Student: The target is a DUF2442 domain-containing protein from Acidobacteriota: MIKIIEARALSPYRLYVKFSDGEEGEIDLSALAGQGVFAAWNDPEFFKRVHISSTGRSLEWGNLIDLCADSLYMSLTGQSPQELFPKLAHEGMRA

The starting nanobody, numbered sequentially along its chain, is: QVQLVQSGGGLVQAGGSLRLSCAASVRFTSLFLMGWYRQAPGKQRELVADITYRGITNYADSGKGRFTISRDNAKNTVYLQMNRLKPEDTAVYYCHALLVSVGATEAWGQGTQVTVSS

Modelled complex:
């Protein structure tokens, strides 16, 4: 199970992240801004206060926003859910 | 492509309840956000509720206190429980997911009609 081992805000709404498997780079989250719970990022200082959860399985902004490591990993690597979880795409979900 | 398959909906009398379900073809953890929108005739599609991976919820005022969004990560399914339904809740309800790979990607369910009669 991959984990986030480094994360920091570069600018609203860009992040640097590094994963436990060595994948690292920049992720642009601007498409999420203003949508649903992500409206909290309308304050750019709030966006800067990102931190890694105690399990390394998510990034968190206070108690208002969280992003799962799997979704961030796919954003970084460009892999589709079907490429990362091929059995899921054909036979349903697995935990 | 992410596929969202909706179930539930239908015709109900005012004051009644319905539960909508939406199953994703991918792990829920591969999605940034899931939620529900609705569109009544002649109106713009509007947010009803959404929920994050860890269960943080956000509700539009129109359903606050009456609607509950929840999720089951083992089934990659999100639910919308709608109680004390009113005729003004009549709309097509759409499941929505945000997935970001290299850029922004949205997935929408097929839509389900909810009709609340007086």
């Amino acid at each position: 199970m991959i984990k986030i081992i480094e994360a920091r805000a570069l600018s609203p709404y860009r992040l640097y992240v590094k994963f436990s498997d060595g994948e690292e780079g920049e992720i642009d989250l601007s498409a999420l801004a203003g949508q649903g719970v992500f409206a909290a990022w309308n304050d750019p200082e709030f966006f800067k206060r990102v931190h890694i959860s105690s399990t390394g399985r998510s990034l968190e902004w206070g108690n208002l926003i969280d992003l799962c490591a799997d979704s961030l990993y796919m954003s970084l690597t460009g892999q589709s859910p079907q490429e990362l979880f091929p059995k899921l795409a054909h036979e349903g979900m697995r935990a | 492509q992410v596929q969202l398959v909706q179930s539930g909906g239908g015709l109900v009398q005012a004051g009644g309840s319905l539960r909508l379900s939406c199953a994703a073809s991918v792990r829920f953890t591969s999605l940034f956000l899931m939620g529900w929108y609705r569109q009544a005739p002649g109106k713009q599609r509007e947010l009803v509720a959404d929920i994050t991976y860890r269960g943080i919820t956000n509700y539009a005022d129109s359903g606050k206190g009456r609607f509950t969004i929840s999720r089951d990560n083992a089934k990659n399914t999100v639910y919308l429980q709608m109680n004390r339904l009113k005729p003004e809740d009549t709309a097509v309800y759409y499941c929505h997911a945000l997935l970001v790979s290299v850029g922004a990607t949205e997935a929408w369910g097929q839509g389900t009609q909810v009709t609340v009669s007086s």

Tutor: Every structure and every shift in binding here is a computed prediction, unconfirmed by measurement.

Student: What does S30Y do in the binder's CDR1?

Tutor: S30 rests against M74 in a target helix. The mutation is predicted to strengthen binding, so this variant becomes the incumbent. Tyrosine keeps M74 and adds target D70, while binder R54 gains packing against target E60. The ring probably covers surface that serine is too short to reach.

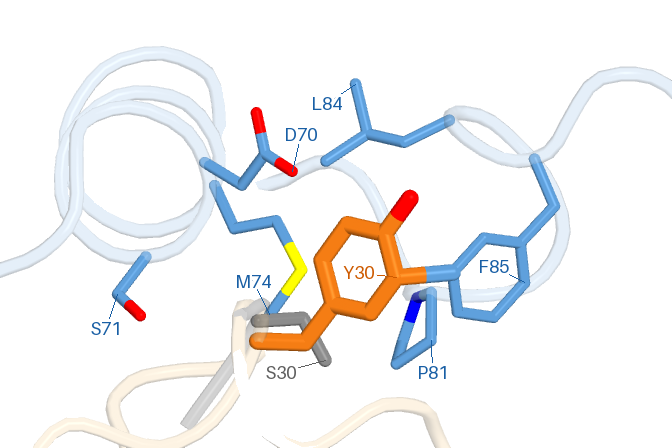
S30Y near target D70 and M74, with the old side chain gray, the new one orange and target residues blue. Only one of the repeated predictions is pictured each time, with dashes for its possible hydrogen bonds; the discussion ignores those that don't recur across predictions.

Student: And T52H, in CDR2?

Tutor: T52 touches target V37 and hydrogen-bonds to D66 on a target strand. With histidine, predicted binding is much weaker, and no reliable pose emerges. The ring may be too bulky to reproduce threonine's close fit and hydrogen bond.

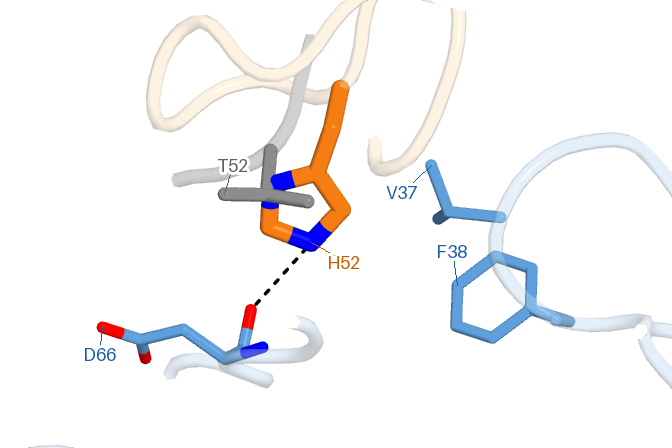
T52H beside target V37, F38 and D66.

Student: How does L98D fare in CDR3?

Tutor: L98 lies against target L32, Q35 and F38. Aspartate is predicted to diminish binding sharply, leaving the complex uncertain. Burying a charge on this largely hydrophobic patch is probably costly.

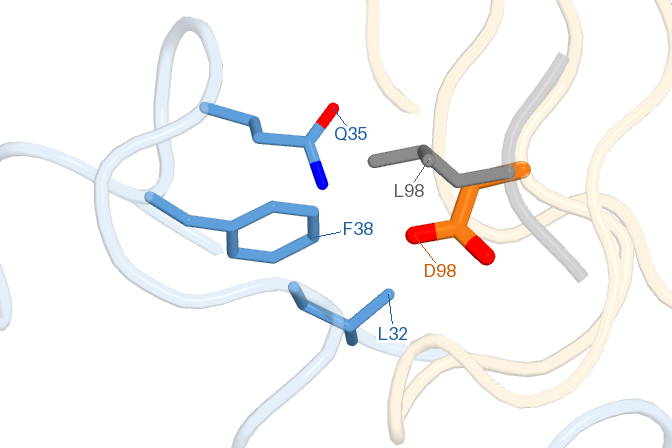
L98D laid onto the earlier design's pose, with target L32, Q35 and F38.

Student: What about I56S?

Tutor: In CDR2, I56 packs along target N63, L64 and I65. Predicted binding is essentially unchanged, and the incumbent stays. Serine still touches L64 and hydrogen-bonds to the backbone of N63, which may offset the lost packing.

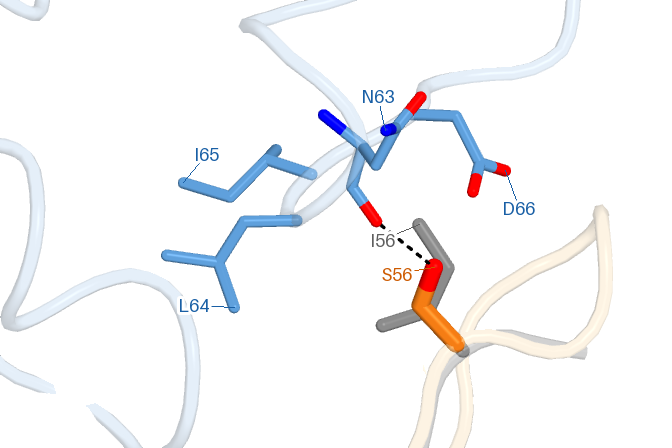
I56S alongside target N63, L64 and I65.

Student: What happens with T29G?

Tutor: This CDR1 threonine contacts target C68 and D70, hydrogen-bonds to D70, and bonds through its backbone to S71. The variant is predicted to bind more weakly. Glycine keeps the S71 bonds but gives up the rest, and binder Y53 and R54 lose packing on target S58 and E60. The side chain seems to provide an anchor that the backbone cannot replace.

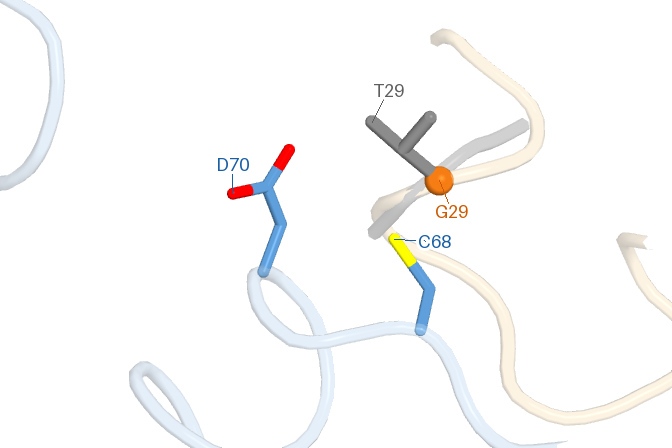
T29G next to target C68 and D70.

Student: Back at binder position 56, how about I56D?

Tutor: The incumbent still has isoleucine against target N63, L64 and I65. Aspartate is expected to hurt badly, and the binder has no dependable placement. Since serine is tolerated, charge is the likelier problem, perhaps through repulsion from nearby target D66.

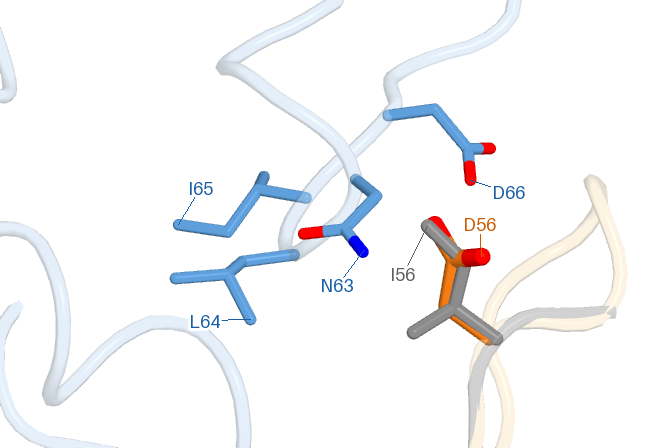
I56D laid onto the earlier design's pose, with target N63, L64, I65 and D66.

Student: And L98A?

Tutor: This trims the leucine that meets target L32, Q35 and F38. Predicted binding holds about level, so the incumbent keeps leucine. Alanine only grazes target L32. That packing looks dispensable, which suggests that aspartate's penalty comes from its charge.

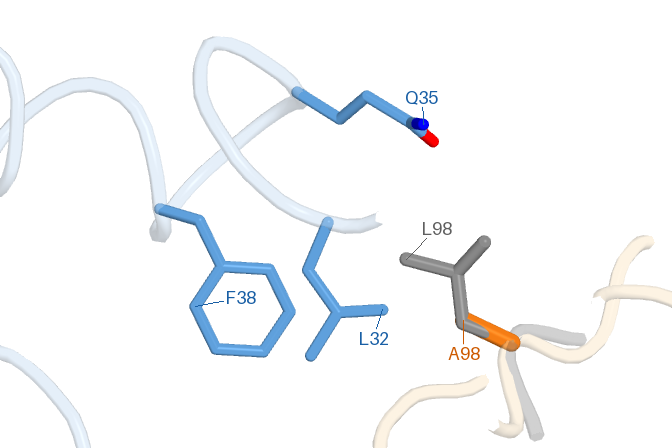
L98A facing target L32, Q35 and F38.

Student: What does V100L do?

Tutor: In the incumbent, this CDR3 valine touches target S75. Leucine is predicted to weaken binding. It packs against target L29 and L32 instead, which sounds like a good hydrophobic match, so the contacts alone do not explain the loss.

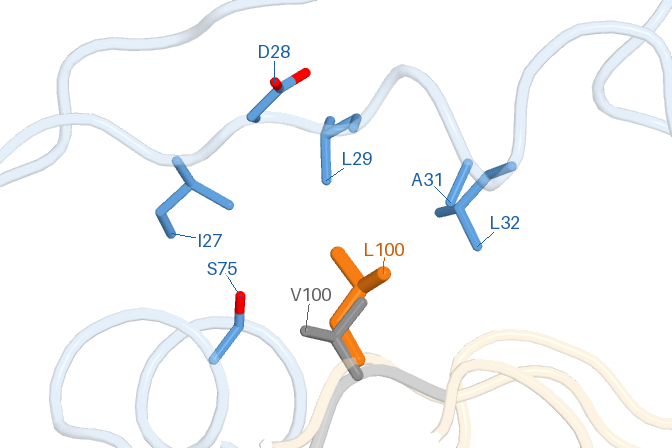
V100L among target L29, L32 and S75.

Student: How about D50M in CDR2?

Tutor: D50 sits against target G36 and hydrogen-bonds to the backbone of V37. Predicted binding is far weaker with methionine, and no trustworthy arrangement appears. Aspartate can accept a strong hydrogen bond from a backbone amide, a role methionine probably cannot fill.

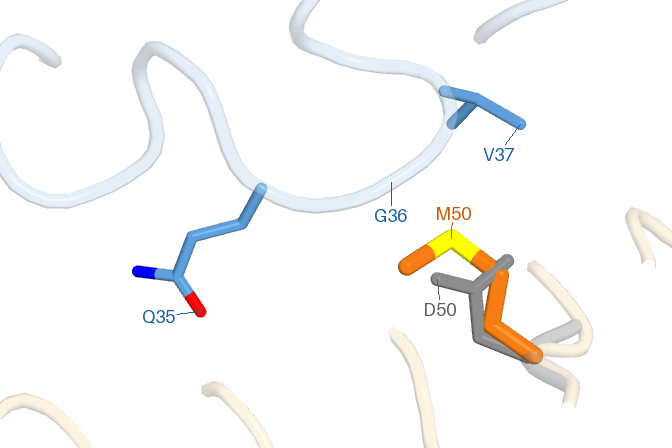
D50M near target Q35, G36 and V37.

Student: What comes of Y30Q?

Tutor: The incumbent's tyrosine covers target D70 and M74. Glutamine is predicted to diminish binding. It retains M74 and reaches P81, but loses D70. With both serine and glutamine behind tyrosine, a broad aromatic face seems to suit this spot.

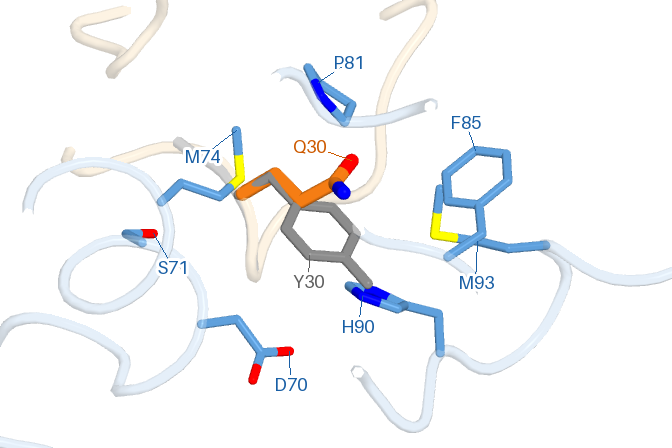
Y30Q with target D70, M74 and P81.

Student: And D50F?

Tutor: This replaces the aspartate that touches target G36 and bonds to the V37 backbone. The variant is predicted to bind much more weakly, with its position on the target unresolved. As with methionine, a larger nonpolar group probably cannot compensate for the hydrogen bond.

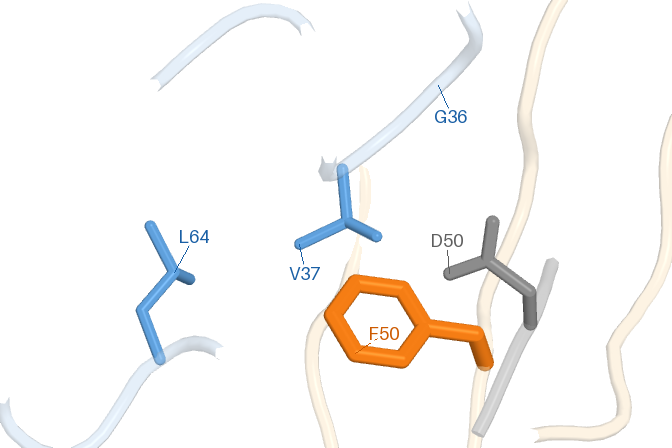
D50F beside target G36, V37 and L64.

Student: What about Y53I?

Tutor: Y53, in CDR2, lies on target S58 and C68, and its backbone hydrogen-bonds to D66. Isoleucine is predicted to weaken binding greatly and yields no convincing pose. A short, branched side chain may fail to cover the strand surface as the flat ring does.

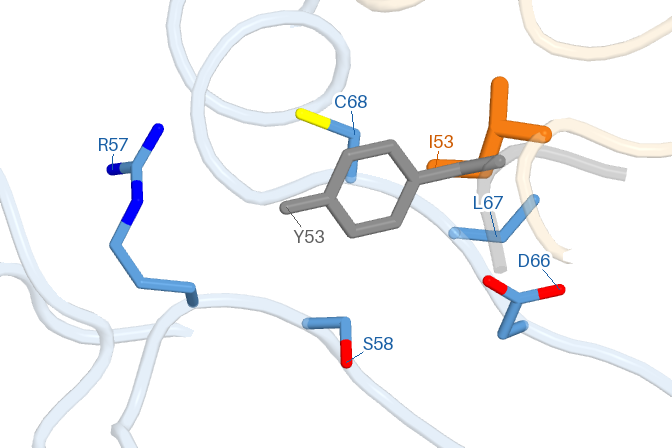
Y53I near target S58, D66 and C68.

Student: How does F32W fare in CDR1?

Tutor: Binder F32 nestles among target L29, L32, L67, S71 and L72. Tryptophan is expected to hurt severely, and the complex cannot be modelled with confidence. This leucine-lined pocket probably lacks room for the double ring.

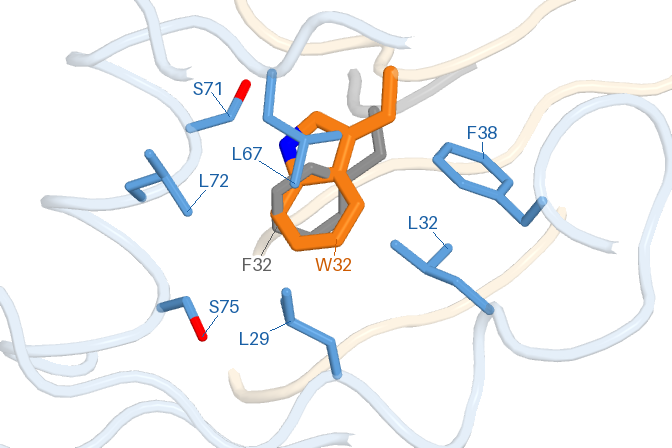
F32W among target L29, L32, L67, S71 and L72.

Student: And F32N?

Tutor: Phenylalanine occupies that same pocket of target leucines and S71. With asparagine, predicted binding is far weaker, again without a settled pose. A short polar amide would likely underfill the pocket and find few hydrogen-bond partners.

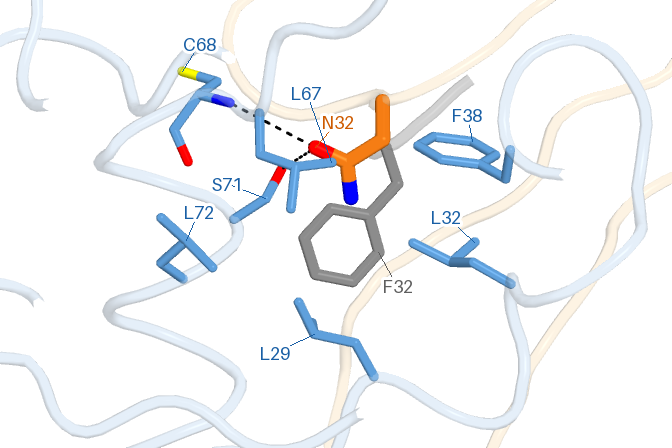
F32N with target L29, L32, L67, S71 and L72.

Student: What does V102L do in CDR3?

Tutor: V102 touches G78 in a target loop. Predicted binding is about the same, and the incumbent stands. Leucine makes no lasting contact with the target, suggesting that this position contributes little.

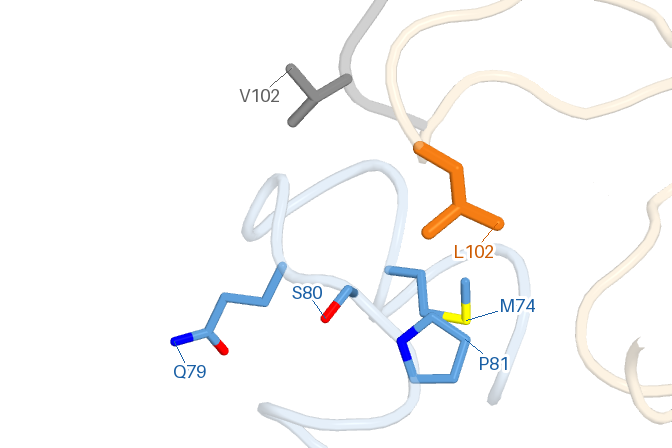
V102L, with the old binder laid onto the new pose, near target M74, Q79, S80 and P81.

Student: How about R54H?

Tutor: R54, in CDR2, packs against target E60 and D66, forms a salt bridge with E60, and hydrogen-bonds through its backbone to D66. Histidine is predicted to diminish binding steeply, leaving the pose in doubt. Shorter and mostly uncharged, it probably cannot sustain the salt bridge.

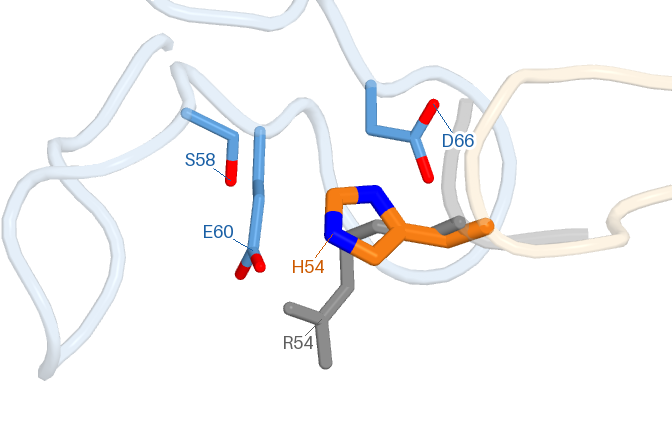
R54H facing target S58, E60 and D66.

Student: What happens with T52Y?

Tutor: The binder's threonine touches target V37 and hydrogen-bonds to D66. Predicted binding is much weaker with tyrosine, and no credible complex emerges. It has a hydroxyl too, but at the end of a large ring, probably too far out to serve the same purpose.

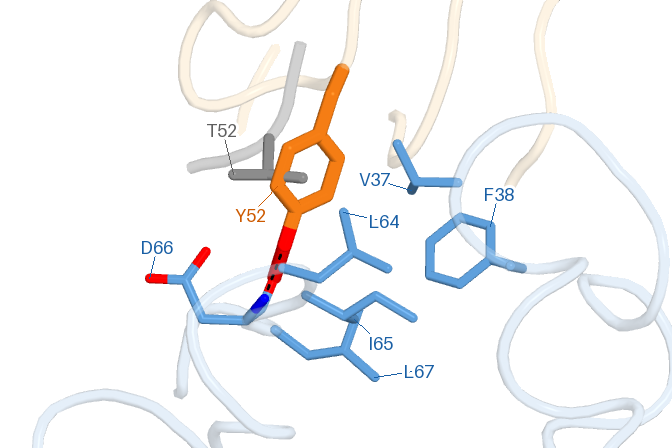
T52Y near target V37, I65 and D66.

Student: And F32M?

Tutor: The phenylalanine is surrounded by target L29, L32, L67, S71 and L72. Methionine is predicted to boost binding, and this variant becomes the incumbent, with Y30 retained. It touches the same pocket residues. Binder L99 and S101 gain contact with target M74, while binder T29 and L31 each lose a backbone hydrogen bond to target S71. A flexible hydrophobic chain may fit the pocket better, avoiding both tryptophan's bulk and asparagine's polarity.

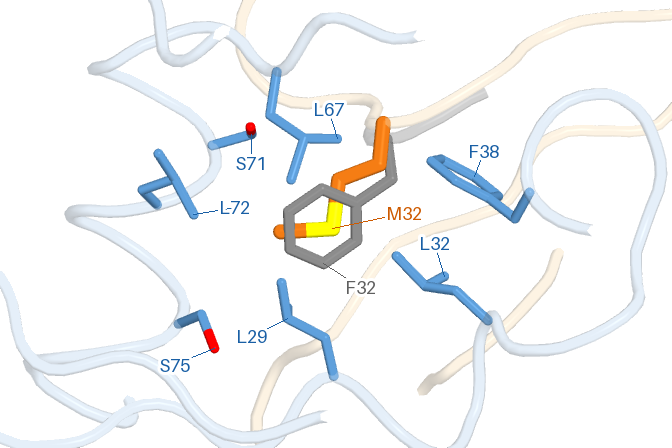
F32M among target L29, L32, L67, S71 and L72.

Student: What about T52L?

Tutor: In the new incumbent, T52 still contacts target V37 and bonds to D66. Leucine is predicted to weaken binding substantially. It packs on V37 and I65 but loses the D66 bond, and binder L33 and I56 lose contact with target V37 and N63, respectively. Together with histidine and tyrosine, this points to a need for a small hydrogen-bonding side chain.

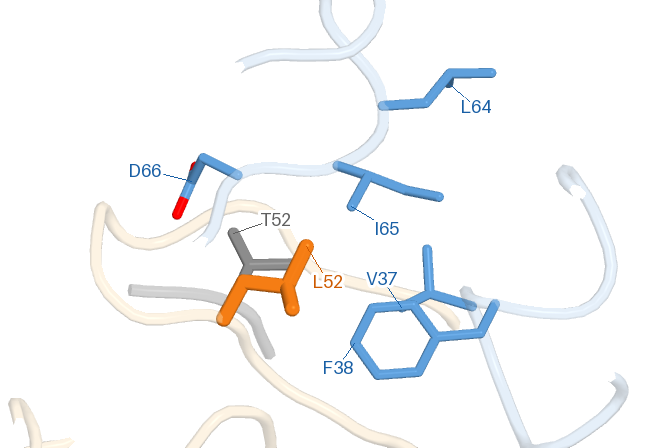
T52L beside target V37, I65 and D66.

Student: Which design comes out best overall?

Tutor: The one carrying S30Y and F32M. It has a confidently modelled interface and is predicted to bind far more tightly than the starting nanobody. Its sequence is: QVQLVQSGGGLVQAGGSLRLSCAASVRFTYLMLMGWYRQAPGKQRELVADITYRGITNYADSGKGRFTISRDNAKNTVYLQMNRLKPEDTAVYYCHALLVSVGATEAWGQGTQVTVSS

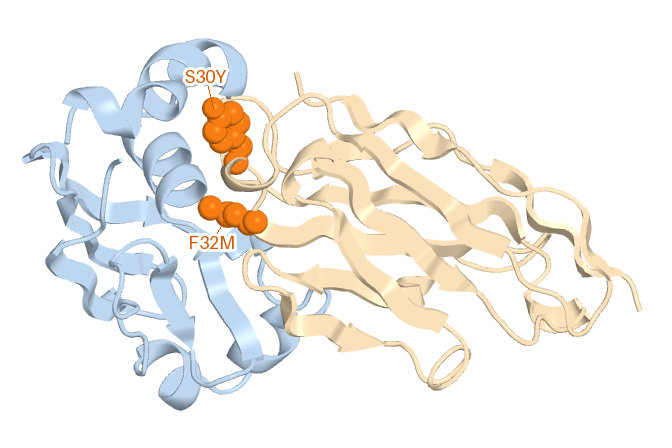
The final complex, with the target pale blue, the binder pale orange and the side chains that differ from the start as orange spheres.

Student: So what does this target want from a binder?

Tutor: The predictions favor a CDR1 that fits the target's helices and leucine pocket. Binder position 32 does best with methionine, hydrophobic and flexible. Position 30 prefers tyrosine, which in the final model lies against target D70, P81, F85 and L88. Threonine at 29 supplies a hydrogen bond to target D70.

In CDR2, they favor precise partners: aspartate at 50 for the target's V37 backbone, a small threonine at 52 for D66, an aromatic ring at 53 over S58 and C68, and arginine at 54 for E60.

Binder positions 56, 98 and 102 look more forgiving, accepting serine, alanine and leucine, respectively. The predictions argue against negative charge at 56 or 98, leucine in place of valine at 100, an oversized or polar residue at 32, and trading the polar anchors at 50 and 52 for hydrophobic bulk.